# Interface mutations in a helical minibinder against the SprT-like domain-containing protein

The binder covers a mostly greasy face of the SprT-like domain-containing protein, made of helices and strand edges with a few positively charged residues nearby. All structures and binding outcomes described here are computed; none has been measured.

Target sequence: MPQPHKIQFSVIDSNEVMGYFHTEPMRIEIDKMCNSFLKIFETMMHECIHVYLYKANHSDFDQHNAKFDRLAKRICDIYNFNLEEF

Starting binder sequence: SFEEQFREVLKELAPSNNLPLDPDDMKKMLKYVKKSAEFVRRTDTFDDFDDDDDDDDDDDDDDDDDDYREIFFLAYLIAKVFKEVLAEIVKENS

Computed backbone of the complex, before any changes:
Amino acid sequence: MPQPHKIQFSVIDSNEVMGYFHTEPMRIEIDKMCNSFLKIFETMMHECIHVYLYKANHSDFDQHNAKFDRLAKRICDIYNFNLEEF
Amino acid sequence: SFEEQFREVLKELAPSNNLPLDPDDMKKMLKYVKKSAEFVRRTDTFDDFDDDDDDDDDDDDDDDDDDYREIFFLAYLIAKVFKEVLAEIVKENS
Repeated sequence: MPQPHKIQFSVIDSNEVMGYFHTEPMRIEIDKMCNSFLKIFETMMHECIHVYLYKANHSDFDQHNAKFDRLAKRICDIYNFNLEEF
Repeated sequence: SFEEQFREVLKELAPSNNLPLDPDDMKKMLKYVKKSAEFVRRTDTFDDFDDDDDDDDDDDDDDDDDDYREIFFLAYLIAKVFKEVLAEIVKENS
């Protein structure tokens, strides 16, 4: 059972991606390119999908597979995000 | 804890990037907190959503409601921390 308090968080300055999810240990990195609180929230939600796929043992958890796309659409519908930017 | 670590991320990003304090962002964060809490409660308390024996379902969604609950619980915690940090920053700038 995954526990949220076991995910580490840090800020990075990659200028390539807004966020990234790593395993072993599980950690989420938020890039300094996120220039609004809304963008930080969107980025965190994006990485949470990868966390879910990893915890569900999908070997392609780090890719935008079909399940990622379905979950992303549902989340974007709930929060009114722009799916093309998600 | 998750909340403590994420609060540190926000405190690092906000000063470094001069993130704008926009009242509309505060309103949106409050909406996100409420929506996230609503989904957590729905997945926790409402399991009688009747899926009948409609065998035309082409949905090959393998996700369990518990796994969606975990994603939305993380979303709730994230939104809650955002709301708290934004409120602190607005208060300090008033």

On the target, Phe37, Leu38, Ile40, Phe41, Met44 and Met45 form a hydrophobic helical patch, joined by Ile75, Ile78 and Tyr79 from another helix. Strand residues Phe9, Ser10, Val11 and Ile30 extend it, while Lys67, Arg70 and Arg74 add positive charge. The binder's three helices supply mainly Leu, Phe, Tyr and Ile in return. Each step below is compared with the parent sequence, the best design up to that point.

## p.Tyr32Lys/p.Ser36Lys

Both positions lie on the binder's second helix. Tyr32 sits against the target's Leu38, Phe41, Tyr79 and Phe81, and Ser36 hydrogen-bonds to Tyr79. Modeling suggests that, upon p.Tyr32Lys/p.Ser36Lys, the binder loses affinity for the target, so the parent sequence stays. The complex is not predicted clearly enough to read new contacts. A likely reason is that lysine puts charge where an aromatic ring met greasy neighbors.

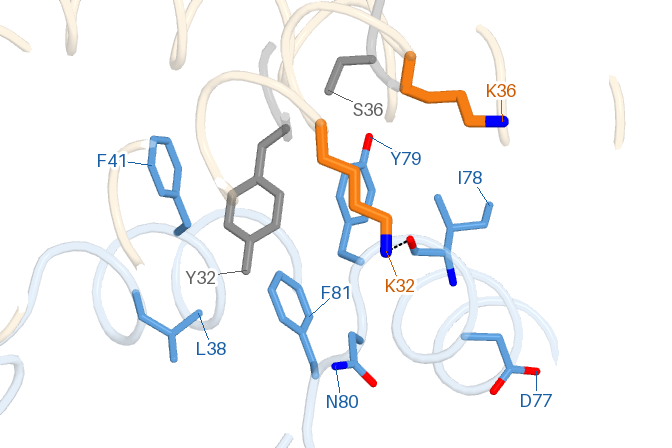
Close-up of p.Tyr32Lys/p.Ser36Lys near the target's Leu38, Phe41, Tyr79 and Phe81, with the old side chains gray, the new ones orange and the target's residues blue. Only one of the repeated predictions is pictured each time, with dashes for its possible hydrogen bonds; a bond that most other predictions lack is treated as absent in the text.

## p.Val9Leu/p.Asp25Glu/p.Met29Leu

Val9, on the first helix, touches the target's Phe9, Ser10 and Val11. On the second helix, Asp25 rests on Leu38, and Met29 on Leu38 and Phe41. When p.Val9Leu/p.Asp25Glu/p.Met29Leu is introduced, the modelled complex with the target is tighter, and this triple mutant becomes the parent sequence. Leu9 keeps its predecessor's contacts and adds Ile30; Glu25 and Leu29 keep theirs. The larger Leu9 probably fills more of the greasy strand surface, though the three mutations are not separated.

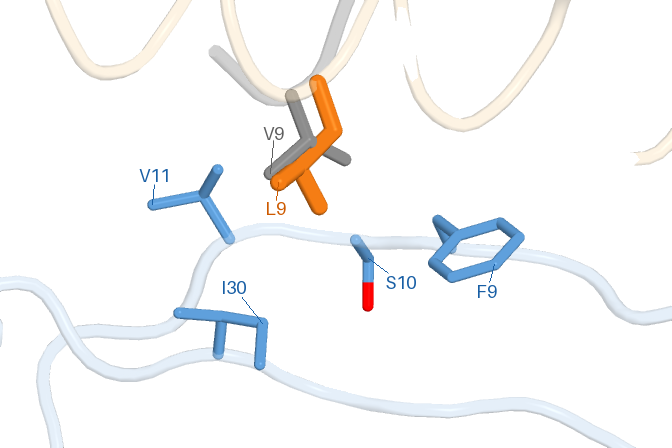
Close-up of p.Val9Leu beside the target's Phe9, Ser10, Val11 and Ile30.

## p.Phe2Leu/p.Gln5Asn/p.Leu19Ile/p.Ala75Gly

Phe2 touches the target's Pro4, Ile7 and Phe9, and Gln5 touches Phe9. Leu19, in the loop after the first helix, covers Asn35, Ser36 and Phe37, while Ala75 on the third helix meets Met45. Scoring p.Phe2Leu/p.Gln5Asn/p.Leu19Ile/p.Ala75Gly suggests poorer predicted binding to the target, and the parent sequence is kept. Leu2 loses Pro4, Asn5 gains a hydrogen bond to the backbone of Ile7, Ile19 keeps its contacts, and Gly75 only grazes Phe41 and Met45. Lost side-chain bulk at positions 2 and 75 may explain the drop.

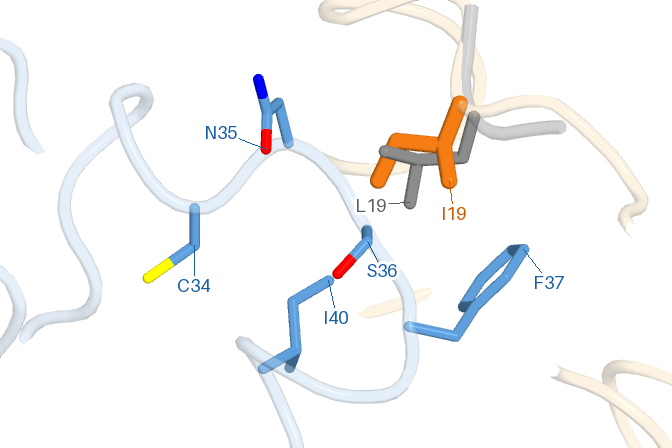
Close-up of p.Leu19Ile beside the target's Asn35, Ser36, Phe37 and Ile40.

## p.Leu9Trp/p.Leu19Tyr/p.Glu70Ser/p.Ala75Lys

Leu9 lies on the target's Phe9, Ser10, Val11 and Ile30, and Leu19 on Asn35, Ser36 and Phe37. On the third helix, Glu70 touches Tyr52 and Ala75 touches Met45. If p.Leu9Trp/p.Leu19Tyr/p.Glu70Ser/p.Ala75Lys is applied to the binder, predicted binding will go down sharply; the parent sequence is unchanged. No contacts can be read with confidence. Two much bulkier aromatics and a lysine facing a methionine are plausible causes, but none can be singled out.

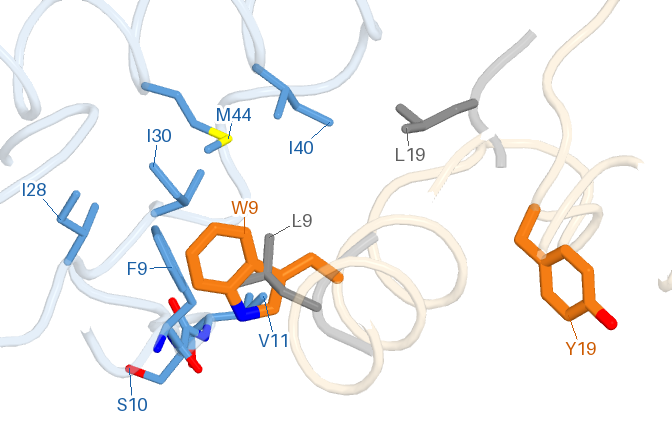
Close-up of p.Leu9Trp/p.Leu19Tyr near the target's Phe9, Val11, Ile30, Ile40 and Met44.

## p.Glu25Phe/p.Glu70Ser/p.Phe82Leu/p.Leu86Met

Glu25 touches the target's Leu38 and Glu70 touches Tyr52. Further along the third helix, Phe82 covers Phe37, Ile40 and Phe41, and Leu86 meets Phe37. The model suggests that p.Glu25Phe/p.Glu70Ser/p.Phe82Leu/p.Leu86Met leaves affinity for the target higher than before, and the quadruple mutant becomes the parent sequence. Phe25 reaches Phe37, Leu38 and Phe41; Leu82 keeps only Phe41, Met86 keeps Phe37, and Ser70 makes slight contact with Pro2 and Tyr52. The wider greasy contact of Phe25 may help, but the credit cannot be divided among the four.

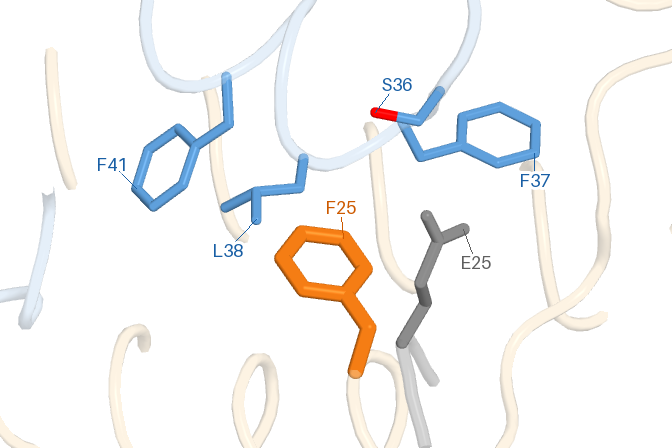
Close-up of p.Glu25Phe beside the target's Ser36, Phe37, Leu38 and Phe41.

## p.Asp65Ser/p.Asp67Glu

Both residues are on the third helix. Asp65 has no steady contact with the target, while Asp67 rests against Tyr52. Relative to the parent sequence, p.Asp65Ser/p.Asp67Glu makes the predicted interaction with the target neither stronger nor weaker, and it is not carried forward. Glu67 keeps Tyr52, touches Leu71 and forms salt bridges with Lys67 and Arg70. Opposite charges suit each other here, yet these new contacts bring no visible gain, perhaps because exposed salt bridges often add little.

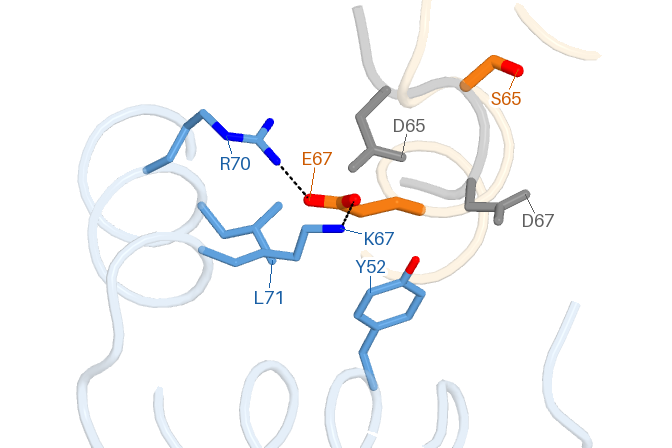
Close-up of p.Asp65Ser/p.Asp67Glu near the target's Tyr52, Lys67, Arg70 and Leu71.

## p.Phe25Tyr/p.Tyr32His/p.Phe73Leu

Phe25 covers the target's Phe37, Leu38 and Phe41. Tyr32 touches Phe41 and Tyr79 and hydrogen-bonds to the backbone of Tyr79, and Phe73 on the third helix meets Pro2 and Pro4. Modeling suggests that, upon p.Phe25Tyr/p.Tyr32His/p.Phe73Leu, the binder loses much of its affinity for the target; the parent sequence stays. Tyr25 gains hydrogen bonds to the backbone of Phe37 and Leu38 but leaves Phe41. His32 keeps greasy contacts without the hydrogen bond, and Leu73 merely brushes Met1. Loss of the aromatic ring at position 73 may contribute, though the three changes are not separated.

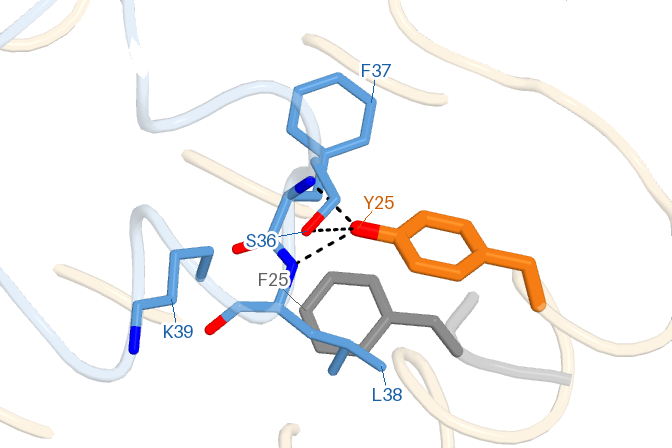
Close-up of p.Phe25Tyr, the old binder laid onto the new pose, near the target's Ser36, Phe37 and Leu38.

## p.Phe25Glu/p.Asp59Leu

Phe25 still covers the target's Phe37, Leu38 and Phe41, while Asp59, early in the third helix, has no steady target contact. When p.Phe25Glu/p.Asp59Leu is introduced, the modelled complex with the target is tighter, and the double mutant becomes the parent sequence. Glu25 trades the broad greasy contact for a hydrogen bond to the backbone of Phe37 and keeps Leu38; Leu59 remains clear of the target. That polar contact may suit the spot, but any share owed to Leu59 is unknown.

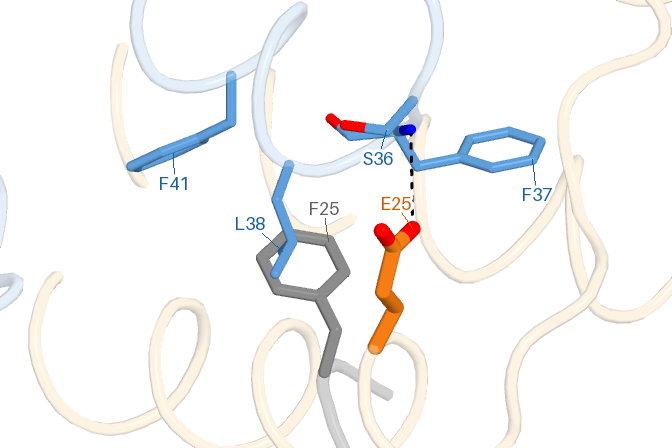
Close-up of p.Phe25Glu beside the target's Ser36, Phe37, Leu38 and Phe41.

## p.Tyr68Leu/p.Leu82Ile

Both positions are on the third helix: Tyr68 lies on the target's Leu71 and Arg74, and Leu82 on Phe37, Ile40 and Phe41. Scoring p.Tyr68Leu/p.Leu82Ile suggests poorer predicted binding to the target, and the parent sequence is retained. Leu68 keeps both contacts and adds Ile75, whereas Ile82 loses Ile40. Ile82 has the same size as leucine but a different shape, which may fit the greasy patch less well.

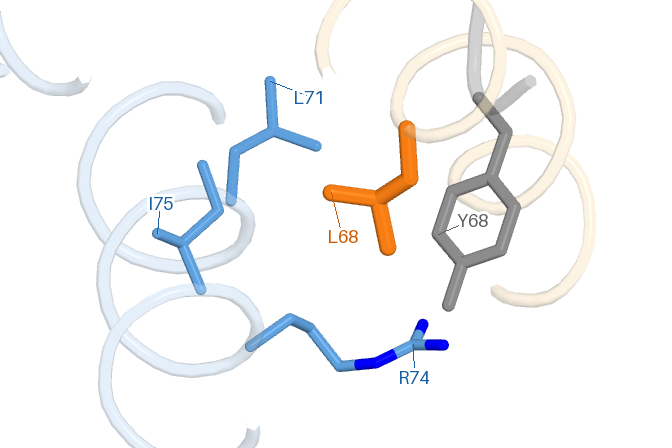
Close-up of p.Tyr68Leu, the old binder laid onto the new pose, near the target's Leu71, Arg74 and Ile75.

## p.Glu25Asn/p.Ser36Trp/p.Asp66Met/p.Ala79Phe

Glu25 hydrogen-bonds to the backbone of the target's Phe37 and touches Leu38. Ser36 hydrogen-bonds to Tyr79, Ala79 meets Phe41, and Asp66 has no steady contact. If p.Glu25Asn/p.Ser36Trp/p.Asp66Met/p.Ala79Phe is applied to the binder, predicted binding will go down by a large margin, so the parent sequence remains. The new interface is too uncertain to read. Large rings replacing the small Ser36 and Ala79 may crowd it.

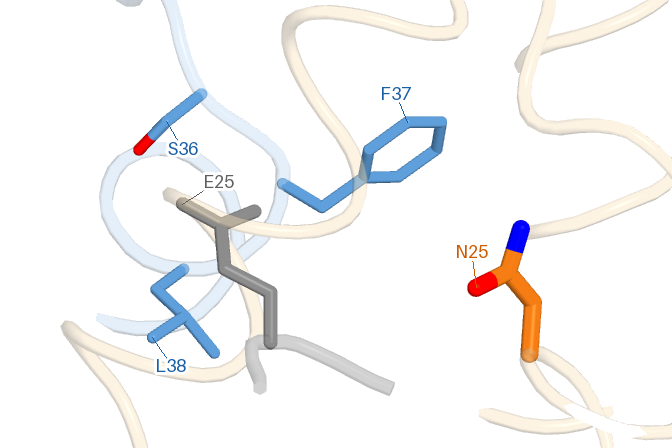
Close-up of p.Glu25Asn, the variant laid onto the earlier design's pose, near the target's Ser36, Phe37 and Leu38.

## p.Ser36Asp

This step changes Ser36 alone, the second-helix residue that hydrogen-bonds to the target's Tyr79. The model suggests that p.Ser36Asp leaves affinity for the target lower than before, and the parent sequence keeps its serine. Asp36 retains the hydrogen bond and also rests against Tyr79, so lost contact does not explain the result. The added negative charge beside an aromatic residue is a possible cost.

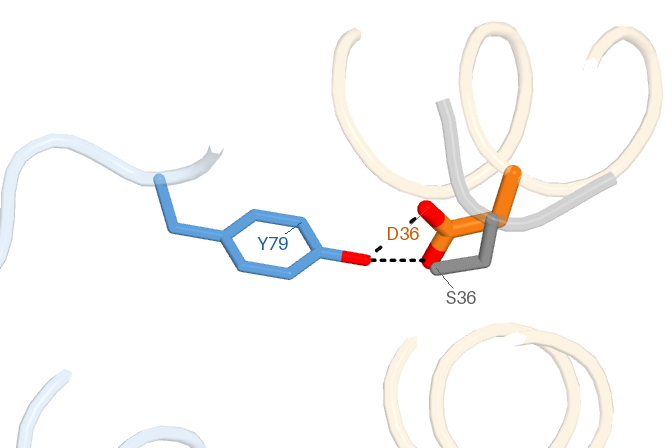
Close-up of p.Ser36Asp beside the target's Tyr79.

## p.Leu19Tyr/p.Asp47Gln/p.Ala75Leu

Leu19 covers the target's Asn35, Ser36 and Phe37, and Ala75 meets Met45; Asp47, in a loop, has no steady contact. Relative to the parent sequence, p.Leu19Tyr/p.Asp47Gln/p.Ala75Leu makes the predicted interaction with the target much weaker, and it is dropped. Tyr19 keeps only Phe37, and Leu75 adds Ile75 to Met45. Nearby, the binder's Asn17 loses its hydrogen bonds to the backbone of Lys32 and Cys34. The bulkier Tyr19 may disturb this loop, although the mutations are not separated.

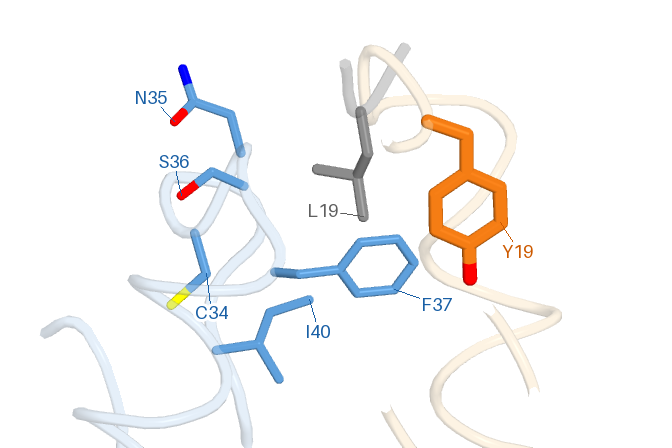
Close-up of p.Leu19Tyr near the target's Cys34, Asn35, Ser36, Phe37 and Ile40.

## p.Leu9Asp/p.Leu21Trp/p.Asp64Tyr/p.Val85Ala

Leu9 covers the target's Phe9, Ser10, Val11 and Ile30. Leu21 and Val85 each graze Phe37, and Asp64 has no steady contact. Modeling suggests that, upon p.Leu9Asp/p.Leu21Trp/p.Asp64Tyr/p.Val85Ala, the binder loses affinity for the target, and the parent sequence stands. Asp9 keeps only Phe9, Trp21 and Tyr64 make no steady contact, and Ala85 touches Phe37. A charged, shorter side chain at position 9 probably suits the greasy strand surface badly.

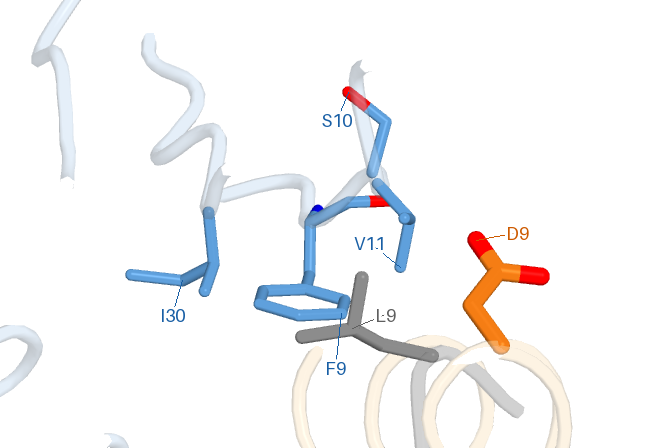
Close-up of p.Leu9Asp beside the target's Phe9, Ser10, Val11 and Ile30.

## p.Asp60Leu/p.Asp64Phe/p.Phe72Trp

All three positions are on the third helix. Asp60 and Asp64 have no steady target contact, while Phe72 lies on the target's Ile78. When p.Asp60Leu/p.Asp64Phe/p.Phe72Trp is introduced, the modelled complex with the target is no different, and the parent sequence is kept. Trp72 touches Arg74 and Ile75 as well as Ile78; the other two still reach nothing. Position 72 seems to accept a larger aromatic, but the added contact earns no net gain.

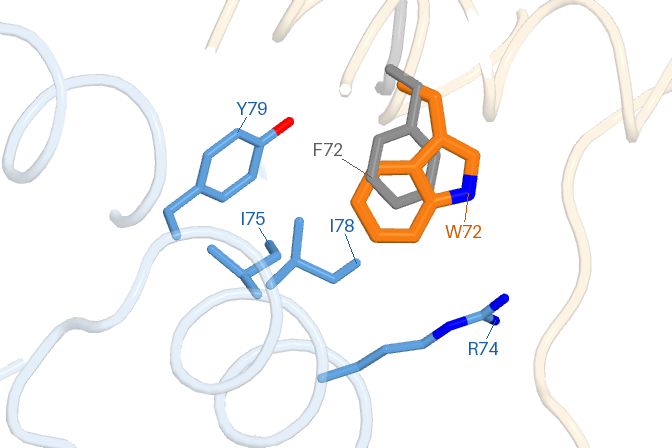
Close-up of p.Phe72Trp near the target's Arg74, Ile75, Ile78 and Tyr79.

## p.Phe6Trp/p.Asp67Leu

Phe6, on the first helix, sits among the target's Phe9, Ile40 and Met44, and Asp67 rests on Tyr52. Scoring p.Phe6Trp/p.Asp67Leu suggests poorer predicted binding to the target, so neither mutation is carried forward. Trp6 keeps all three contacts, and Leu67 adds Leu71 to Tyr52. Contacts alone do not explain the loss; removing a negative charge near Lys67 and Arg70 is one possible reason.

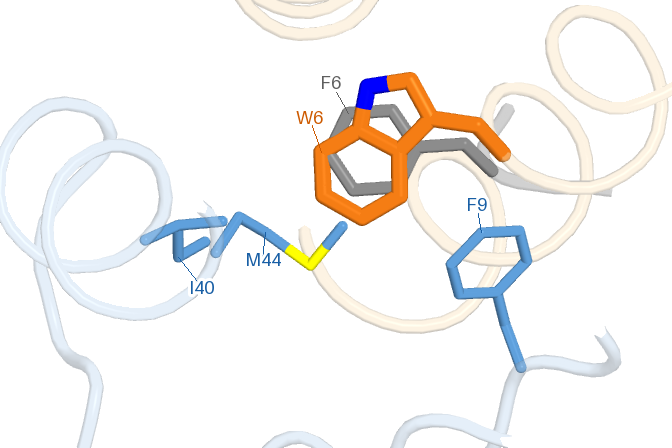
Close-up of p.Phe6Trp beside the target's Phe9, Ile40 and Met44.

## p.Phe2Tyr/p.Asn17His/p.Glu25Trp/p.Ile78Glu

Phe2 touches the target's Phe9. Asn17 hydrogen-bonds to the backbone of Lys32 and Cys34, Glu25 to that of Phe37, and Ile78 on the third helix lies on Phe41 and Met44. If p.Phe2Tyr/p.Asn17His/p.Glu25Trp/p.Ile78Glu is applied to the binder, predicted binding will go down heavily; the parent sequence remains. Tyr2 adds Pro4, His17 loses the Cys34 bond, Trp25 covers Phe37 and Leu38, and Glu78 stays near Phe41 and Met44. Placing a charge against those two greasy residues is the likeliest problem, though not an isolated one.

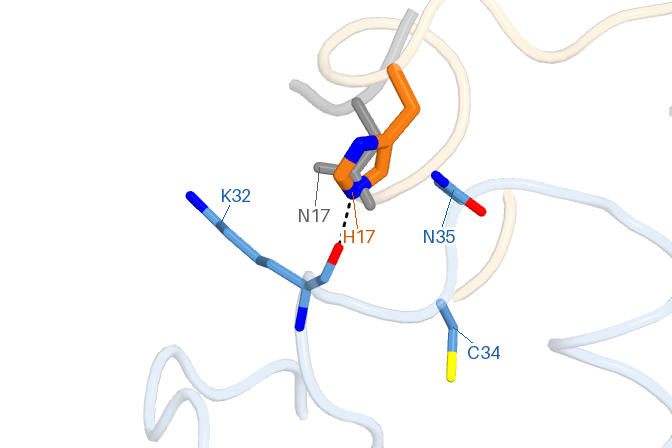
Close-up of p.Asn17His near the target's Lys32, Cys34 and Asn35.

## p.Leu21Pro

Leu21 sits in the loop between the first two helices and only grazes the target's Phe37. The model suggests that p.Leu21Pro leaves affinity for the target higher than before, and this single mutation enters the parent sequence. Pro21 makes the same slight contact. Around it, the binder's Leu19 adds Ile40, Glu25 adds a hydrogen bond to the target's Ser36, and Val85 meets Phe37 more fully. Proline's rigidity may steady the loop, an effect that direct contacts would not show.

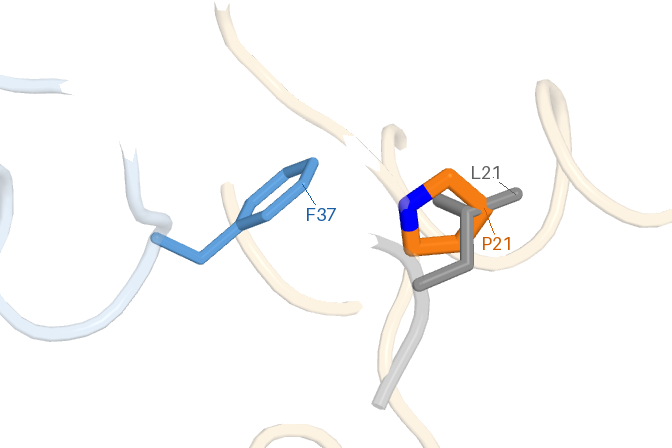
Close-up of p.Leu21Pro beside the target's Phe37.

## p.Asp53Leu

Asp53 belongs to the long acidic loop and has no steady target contact. Relative to the parent sequence, p.Asp53Leu makes the predicted interaction with the target neither stronger nor weaker, and the aspartate is kept. Leu53 also stays away from the target, which fits the flat result.

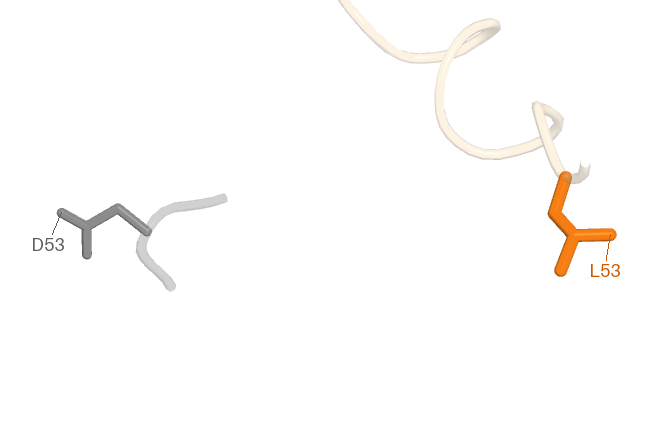
Close-up of p.Asp53Leu, the old binder laid onto the new pose, with no target residue close enough to be drawn.

## p.Lys28Tyr

Lys28, on the second helix, rests against the target's Leu38. Modeling suggests that, upon p.Lys28Tyr, the binder retains its affinity for the target, and the parent sequence keeps its lysine. Tyr28 makes the same contact. Elsewhere, the binder's Phe72 gains Ile75 while Asp64 loses its salt bridge with Arg70, so gains and losses may roughly cancel.

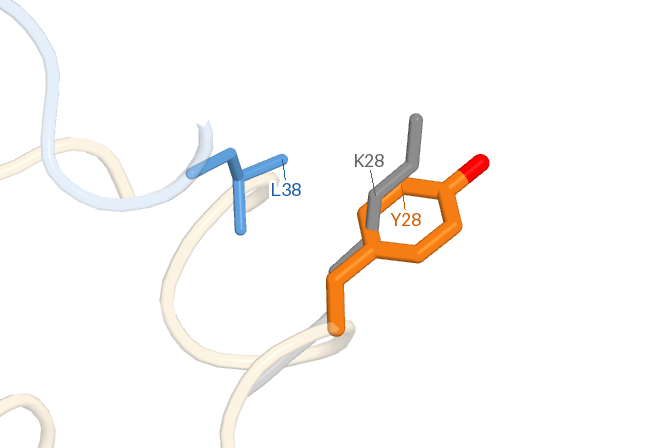
Close-up of p.Lys28Tyr beside the target's Leu38.

## The final design

The best design is the parent sequence that took in p.Leu21Pro, and its predicted binding is far better than that of the starting binder.

Final binder sequence: SFEEQFRELLKELAPSNNLPPDPDEMKKLLKYVKKSAEFVRRTDTFDDFDDDDDDDDDLDDDDDDDDYRSIFFLAYLIAKVLKEVMAEIVKENS

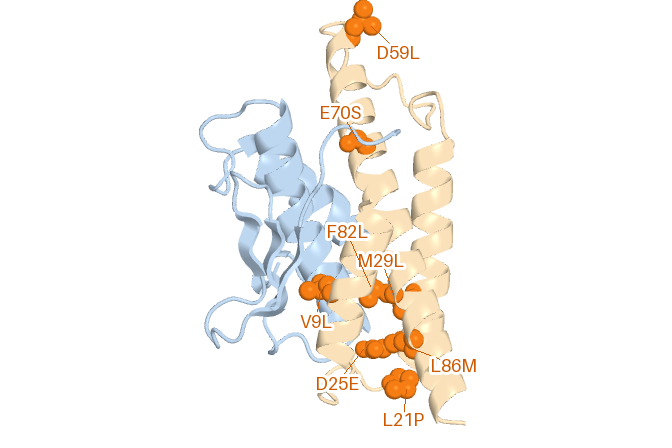
The whole final complex, with the target pale blue, the binder pale orange and the side chains that differ from the start shown as orange spheres.

## What this target wants from a binder

The predictions favor a greasy core along the target's Phe37, Ile40, Phe41 and Met44, met by the binder's Phe6, Leu82 and Ile78. Leucine looks best at position 9, against Phe9, Val11 and Ile30; tryptophan and aspartate there both appear only in losing combinations. Leu19 likewise seems worth keeping, since isoleucine and tyrosine fare poorly in company with other changes.

Small residues are favored at two tight points. Ser36 next to the target's Tyr79 has the clearest support, because aspartate alone weakens predicted binding. Ala75 is less certain: glycine, lysine and leucine all accompany losses, but never alone. Tyr32 should probably stay aromatic and able to hydrogen-bond.

Position 25 is subtler. Phenylalanine and glutamate each arrive in improved combinations, and glutamate, which hydrogen-bonds near the start of the target's Phe37 helix, is the one that lasts. An acid at position 67 faces Lys67 and Arg70 sensibly, though lengthening it brings no predicted gain.

Proline at position 21 is the one improvement isolated to a single mutation, a reminder that a loop can matter without touching much. Positions 28 and 53 tolerate the single changes tried. Above all, the predictions advise against charge on the greasy patch and against several bulky replacements at once, and they show that extra contacts alone do not ensure stronger predicted binding.